Mutations in a helical minibinder against a cupin domain-containing protein

A site made mostly of loops and rich in glycine offers few large side chains to grip. A binder must instead fit against exposed backbone and satisfy polar groups that would otherwise bond to water. This is the problem posed by the target here, a cupin domain-containing protein from the TACK group of archaea.

Target sequence: MPVINAKEITGYLVPKPAERELKVVLAPQLGNYDKATILLSLIPPGSSTGLHQHGSDEIMYVVSGEGEAIEIVEGKQTVTKIKPGYVIRTTPGIQHEIKNTGSTTLELFCVFIPPLPTAGAVAEAINKAKEYYSTKRQ

Starting binder sequence: NIKELKEKIKEAKQEIRDMLKEYIIILRNALKQIRKVLKKKGKEDPKERKKRLEVLIETIKQFIKNHKEQQDEQIKKLKKLEKELKKLKKKKKQ

The predicted pose of the binder on its target:
Amino acid sequence: MPVINAKEITGYLVPKPAERELKVVLAPQLGNYDKATILLSLIPPGSSTGLHQHGSDEIMYVVSGEGEAIEIVEGKQTVTKIKPGYVIRTTPGIQHEIKNTGSTTLELFCVFIPPLPTAGAVAEAINKAKEYYSTKRQ
Amino acid sequence: NIKELKEKIKEAKQEIRDMLKEYIIILRNALKQIRKVLKKKGKEDPKERKKRLEVLIETIKQFIKNHKEQQDEQIKKLKKLEKELKKLKKKKKQ
């Protein structure tokens, strides 16, 4: 029964304008799970994920910190304050952004179903996670 | 070696298929949102409805452009790997 300390995983530091650390825990590209991408997103104060969209359904749980969840649905923006214990679900193709409005790191546990394609920041984060897992398996 | 290159080619092809699946999902959702905004015709301020449609259309345009660029990069990667495999197979026959 594998147990993974997600915090030990080597993360990718996404550059401006959406500075954050992405730690990929489970993904098909890692060979350890084929039904979802699961990652930690660590957003420093004053930063955000940027407004974006993807084809996967996404579920986020706020582990620590505080901020705002921004969603654009049918061309209309909605902003909701978030704090630990909150769950955020975004449906495929919906533009969304998570902003850190607090003074500490906003930590999100994120699940993507189906798994994210290997592109952009996700590709880099997968490569960093592969480095971690390769040393741990030796 | 030839085995490793074949594996990388298989992975590259799968990534291209996955990116296409995502593209279809996002476009289908965007059309669904546009249909919902159009269905409200006469129930909201026409100026506000036009503004919401413009946001949706611009989002689609930017998404199509970005996705095409990413897809082209993946196709280039696949073609490079296929060229490398051909080279290695020719070397082994000599």

The binder has 94 residues and meets the target with two helices. Helix 1 runs past target T118, P117, Q53–G55 and P92–G93 to E74, while helix 2 lies against target E74, G75 and Q95. Every structure and binding outcome below is computed, and none is measured. All mutations are in the binder. Each mutant is built on and compared with the reference, meaning the best design so far, which is initially the starting binder.

(1) I26P is predicted to bind far worse. In the reference, binder I26 sits in helix 1 against target Q53, H54 and G93, whereas the mutant cannot be placed reliably on the target. Proline lacks the amide hydrogen that a helix needs, so it probably distorts helix 1 in the middle of the binding face.

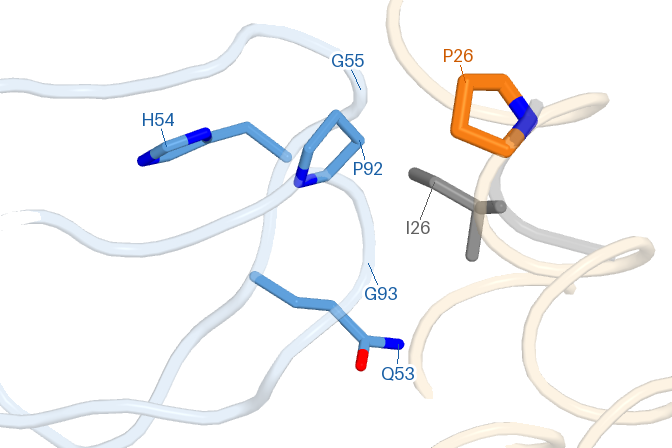
I26P overlaid on the reference pose near target Q53, H54 and G93, with the old side chain gray, the new one orange and target residues blue. Each close-up shows one of several predicted models, with close polar atoms joined by dashes; the text follows the consensus of the predictions, so the two can differ.

(2) With E15D, E22V, Q33L and K36F, predicted affinity falls sharply, and no dependable binding arrangement emerges. In the reference, binder E15 touches target T118, binder E22 hydrogen-bonds to the backbone of target G55, and binder Q33 and K36 lie against target E74, with Q33 bonding to its backbone. Valine and leucine side chains cannot make such bonds, a plausible cost, although no single mutation can be blamed.

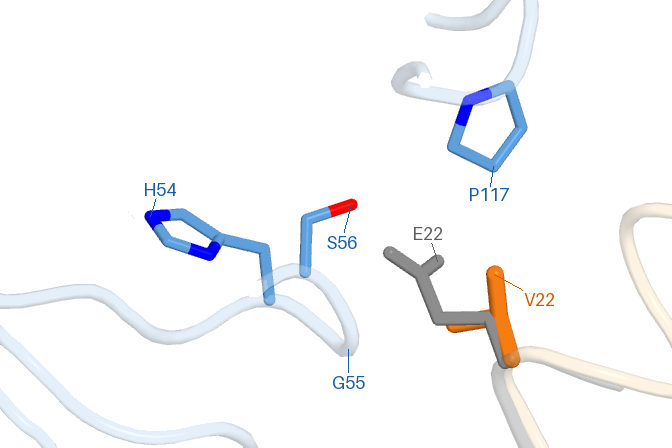
E22V overlaid on the reference pose, with target H54, G55, S56 and P117.

(3) The pair Q33F and T59L is predicted to be deleterious. Binder F33 touches target E74, G93 and I94, and binder L59 touches target I72 and Q95, so nonpolar contact broadens. However, the original hydrogen bonds to the target's E74 backbone and Q95 disappear, and binder N29 loses its hold on target P92 and G93. The added packing apparently does not repay the lost polar pairing.

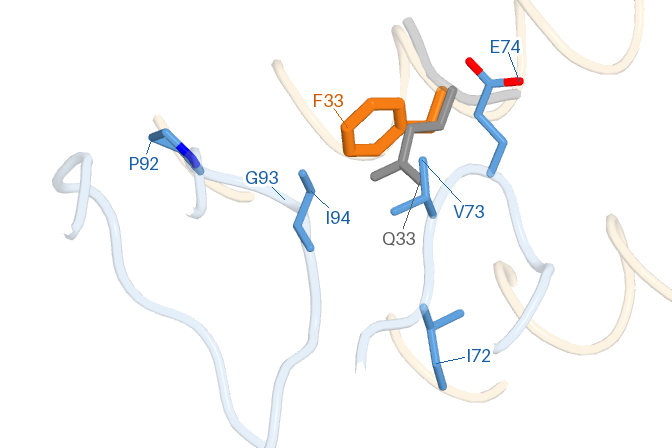
Q33F beside target E74, G93 and I94.

(4) N29S raises predicted affinity. Like asparagine, serine at this helix 1 position hydrogen-bonds to the backbone of target P92 and rests against G93. The unchanged contacts do not explain the gain, though a shorter side chain may make the same bond with less crowding. This mutant becomes the reference.

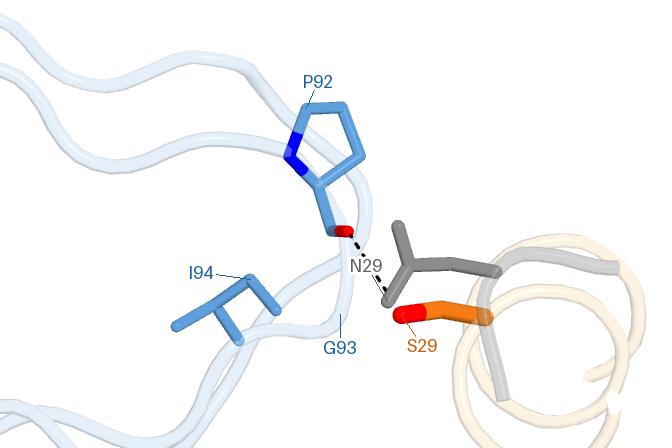
N29S beside target P92, G93 and I94.

(5) A mutant carrying E15K and V37W is much less likely to bind, by the model. The reference residues lie toward opposite ends of helix 1, binder E15 against target T118 and binder V37 against target E74, and the mutant's placement is uncertain. The charge reversal, the bulk of tryptophan or both could be responsible.

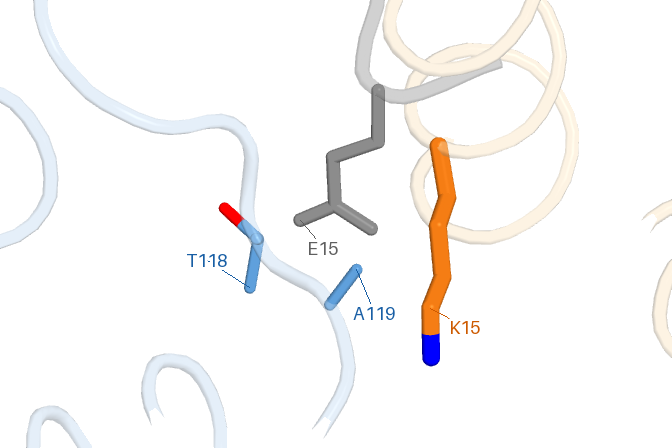
E15K with target T118 and A119.

(6) Together, E15V, E22D, R52E and L56K are predicted to be very harmful, leaving no trustworthy model of the complex. In the reference, binder R52 forms a salt bridge with target E74, and binder L56 covers target E74 and G75. R52E puts like charges together and L56K places a charge in a packed position. Either could hurt, but their effects cannot be separated from the changes facing target T118 and G55.

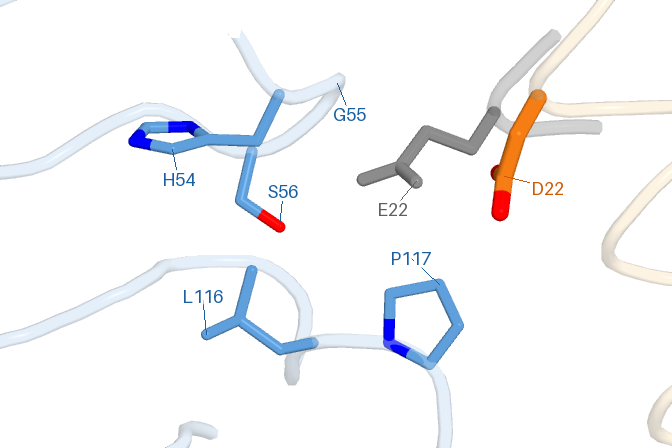
E22D overlaid on the reference pose, with target H54, G55 and P117.

(7) E15Y with I26L is predicted to bind worse. Binder position 15 trades contact with target T118 for A119. Binder L26 keeps target Q53 and H54 but no longer reaches G93, and binder E22 slips off target P117. The new shapes may seat helix 1 less well, though neither mutation is tested alone.

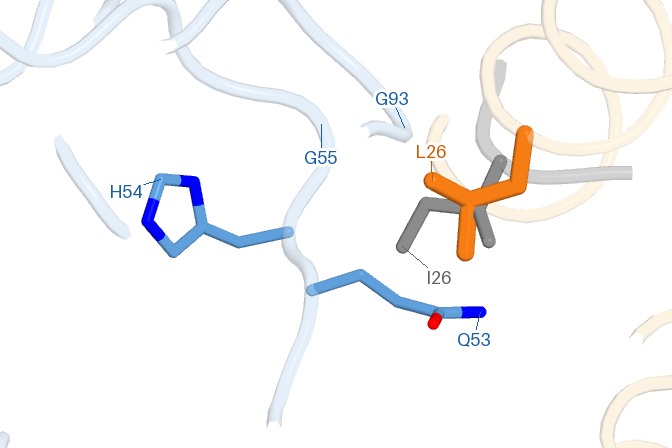
I26L beside target Q53, H54 and G93.

(8) Predicted affinity falls steeply with E22R. Binder E22 lies against target H54, G55 and P117 and hydrogen-bonds to the G55 backbone, while arginine retains only the P117 contact. A carboxylate can accept a hydrogen bond from a backbone amide, and the long, positive arginine side chain cannot, which probably accounts for much of the loss.

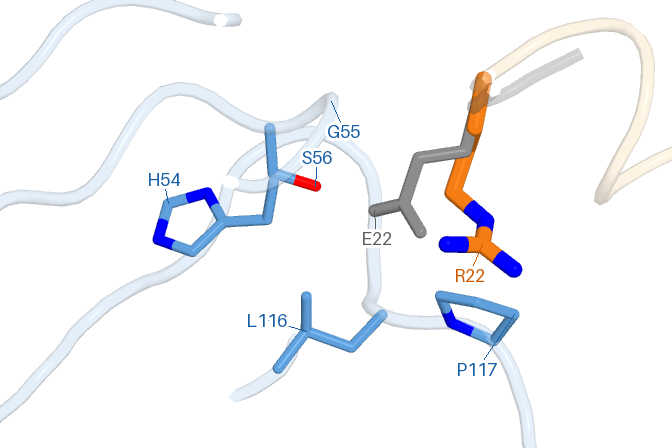
E22R with target H54, G55 and P117.

(9) The combination of E22D and I26V is predicted to be beneficial. Binder D22 gives up some packing but keeps the hydrogen bond to target G55 and the contact with P117. Binder V26 still meets target Q53, H54 and G93, and binder F63 in helix 2 now reaches Q53. Shorter side chains of the same chemistry may let the helices settle closer. E22D also appears in mutant 6, so that loss is unlikely to reflect aspartate alone. Both mutations enter the reference.

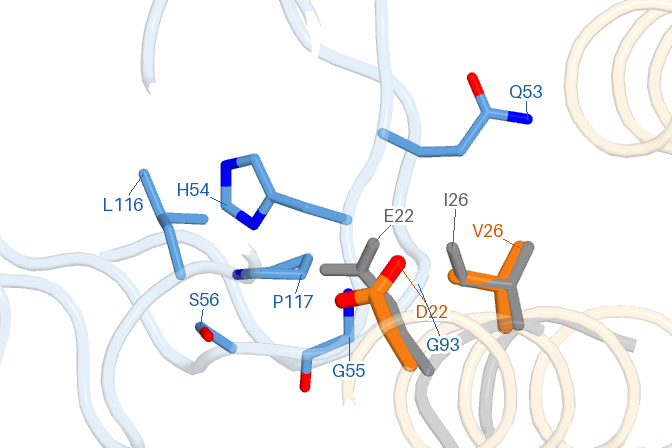
E22D and I26V with target Q53, H54, G55, G93 and P117.

(10) A30N is predicted to be neutral. Binder A30 in helix 1 has no persistent target contact, and asparagine adds a hydrogen bond to the backbone of target G93. The bond may only repay the cost of removing water and replacing a helix-favoring alanine. The reference keeps A30.

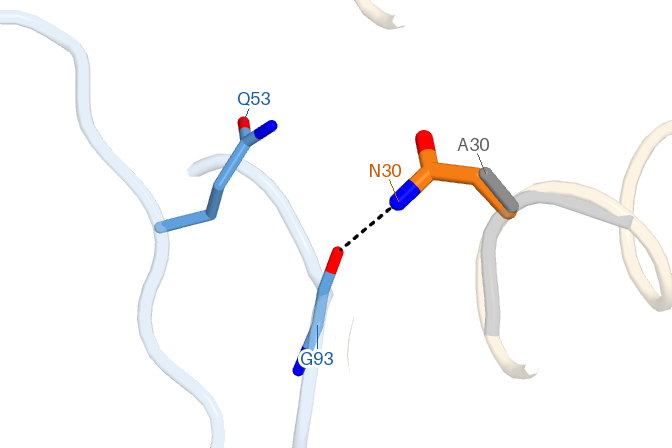
A30N near target Q53 and G93.

(11) K43E leaves predicted affinity essentially unchanged. This binder residue sits in the loop between the helices, where neither lysine nor glutamate steadily touches the target. That presumably explains why reversing the charge matters little, and the mutation is not kept.

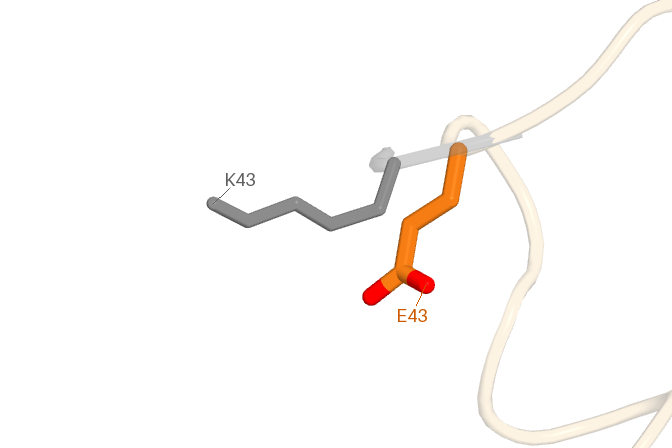
K43E, with no target residue near enough to be drawn.

(12) D18E plus L56R makes binding less likely, by the model. Binder D18 rests on target P117, whereas glutamate only grazes P117 and T118. Binder R56 leaves target E74 and G75 to hydrogen-bond with Q53 and Q95. Binder V55 also loses target G75, and binder V26 loses target G93. The new bonds seem not to offset the lost packing, though either mutation may contribute.

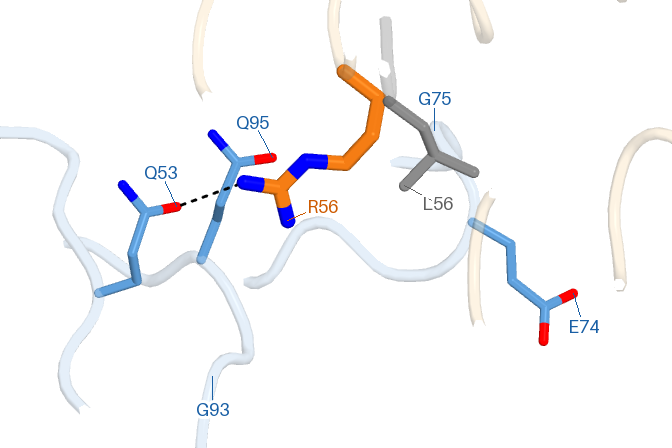
L56R among target Q53, E74, G75 and Q95.

(13) L56Y alone is predicted to be strongly deleterious. Tyrosine lies against target I72 and Q95 instead of E74 and G75. Binder V55 again loses target G75, and in helix 1, binder M19 and V26 lose target P117 and G93, respectively. As with arginine, a larger residue seems unable to fill leucine's place, and it may shift the whole binder.

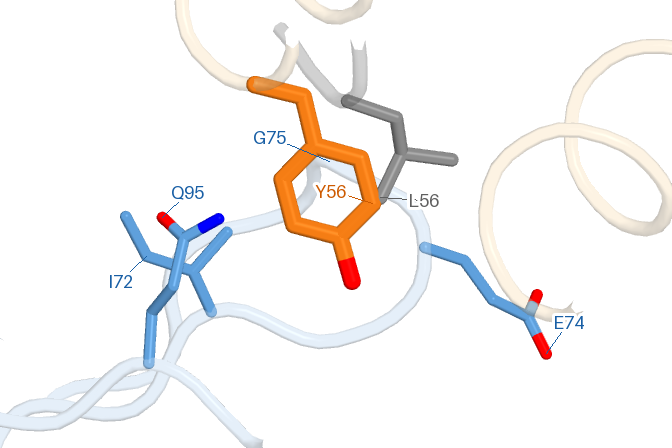
L56Y among target I72, E74, G75 and Q95.

(14) The mutant with M19L, I25V, E44L and Q74R is predicted to bind better. Binder L19 adds target A119 to its P117 contact, binder V25 stays on target G55, and binder L44 in the loop remains clear of the target. In helix 2, binder R74 hydrogen-bonds to the backbone of target T118, which glutamine only brushed. Binder Q70 now touches target A119 and bonds to the G120 backbone. Better engagement of this target loop may explain the gain, even though binder V26 loses target G93 and binder R52 approaches the like-charged target K76. No mutation can be credited alone, and all four pass into the reference.

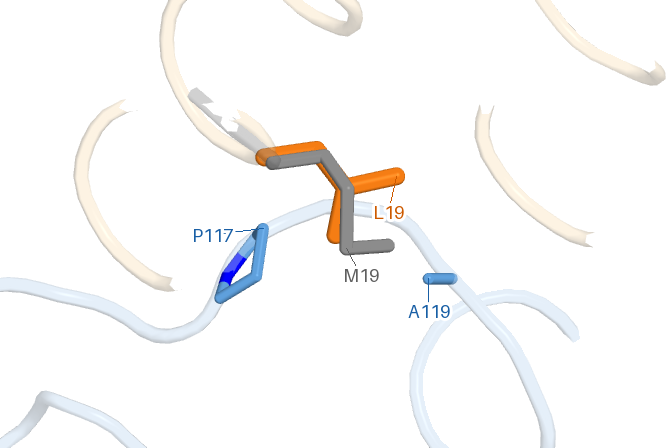
M19L beside target P117 and A119.

(15) K36R, F63Y, Q70D and R74Q are together predicted to be harmless, with no clear benefit. Binder R36 gains a salt bridge with target E74, and binder Y63 stays on target Q53. Binder D70 keeps target A119 but loses the bond to G120, so gains and losses may cancel. Binder Q74 now bonds to the target T118 backbone, suggesting that arginine is not essential there. The reference stands.

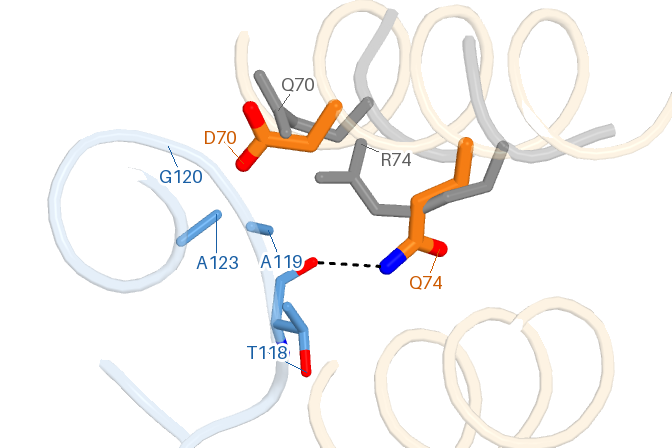
Q70D and R74Q with target T118, A119 and G120.

(16) For E15S with R52K, predicted affinity falls. Binder S15 still touches target T118. Binder K52 avoids the positive target K76 but also loses E74, keeping only G75. Binder V26 regains target G93, while binder L56 loses target G75 and binder Q70 loses its bond to target G120. Arginine's broader packing may outweigh its repulsion, although E15S could share the blame. Neither mutation is kept.

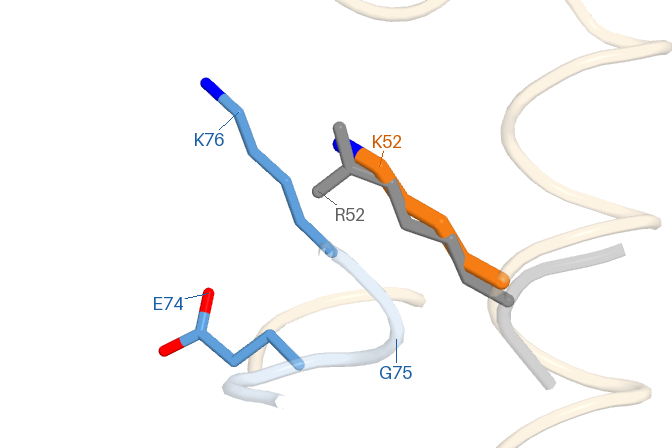
R52K beside target E74, G75 and K76.

The best design overall is mutant 14, which carries M19L, E22D, I25V, I26V, N29S, E44L and Q74R. It is predicted to bind far better than the starting binder, and its interface is modelled with confidence.

Final binder sequence: NIKELKEKIKEAKQEIRDLLKDYIVVLRSALKQIRKVLKKKGKLDPKERKKRLEVLIETIKQFIKNHKEQQDERIKKLKKLEKELKKLKKKKKQ

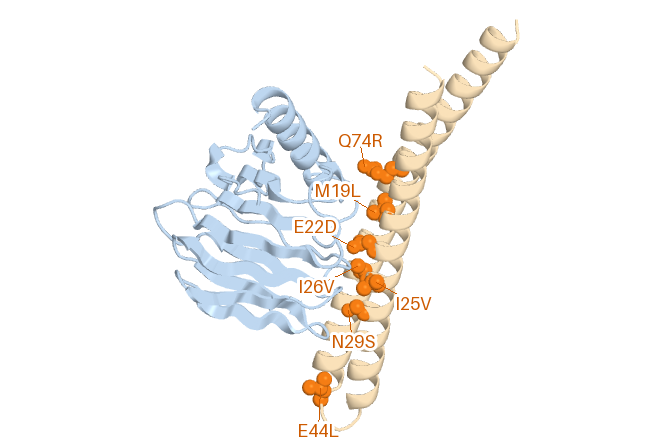
The final complex, with the target pale blue, the binder pale orange and side chains that differ from the start as orange spheres.

The predictions favor compact side chains where helix 1 crosses the target's backbone. Binder position 22 suits an acidic hydrogen-bond acceptor for target G55, and position 29 a small donor, serine, for target P92. Modest aliphatic residues fit binder positions 19, 25 and 26, against target P117 and A119, G55, and H54, respectively. Binder E15 and D18 rest on target T118 and P117. Every mutant altering either is predicted to bind worse, but always with other mutations present.

Around target E74 and G75, the favored arrangement is leucine at binder position 56, supported by V37 and V55, with positive residues at 36, 40 and 52. Polar binder Q33 and T59 supply hydrogen bonds to the target's E74 backbone and Q95. Further along helix 2, binder F63 covers target Q53, and long polar residues at binder positions 70 and 74 reach the backbone of target T118–G120.

The predictions most clearly disfavor proline at binder position 26, arginine at 22 and tyrosine at 56. Less directly, they argue against trading hydrogen-bonding residues for hydrophobic bulk. An added hydrogen bond or salt bridge does not by itself ensure higher predicted affinity, and the designs that fare best preserve both the backbone hydrogen bonds and the close fit against target G75.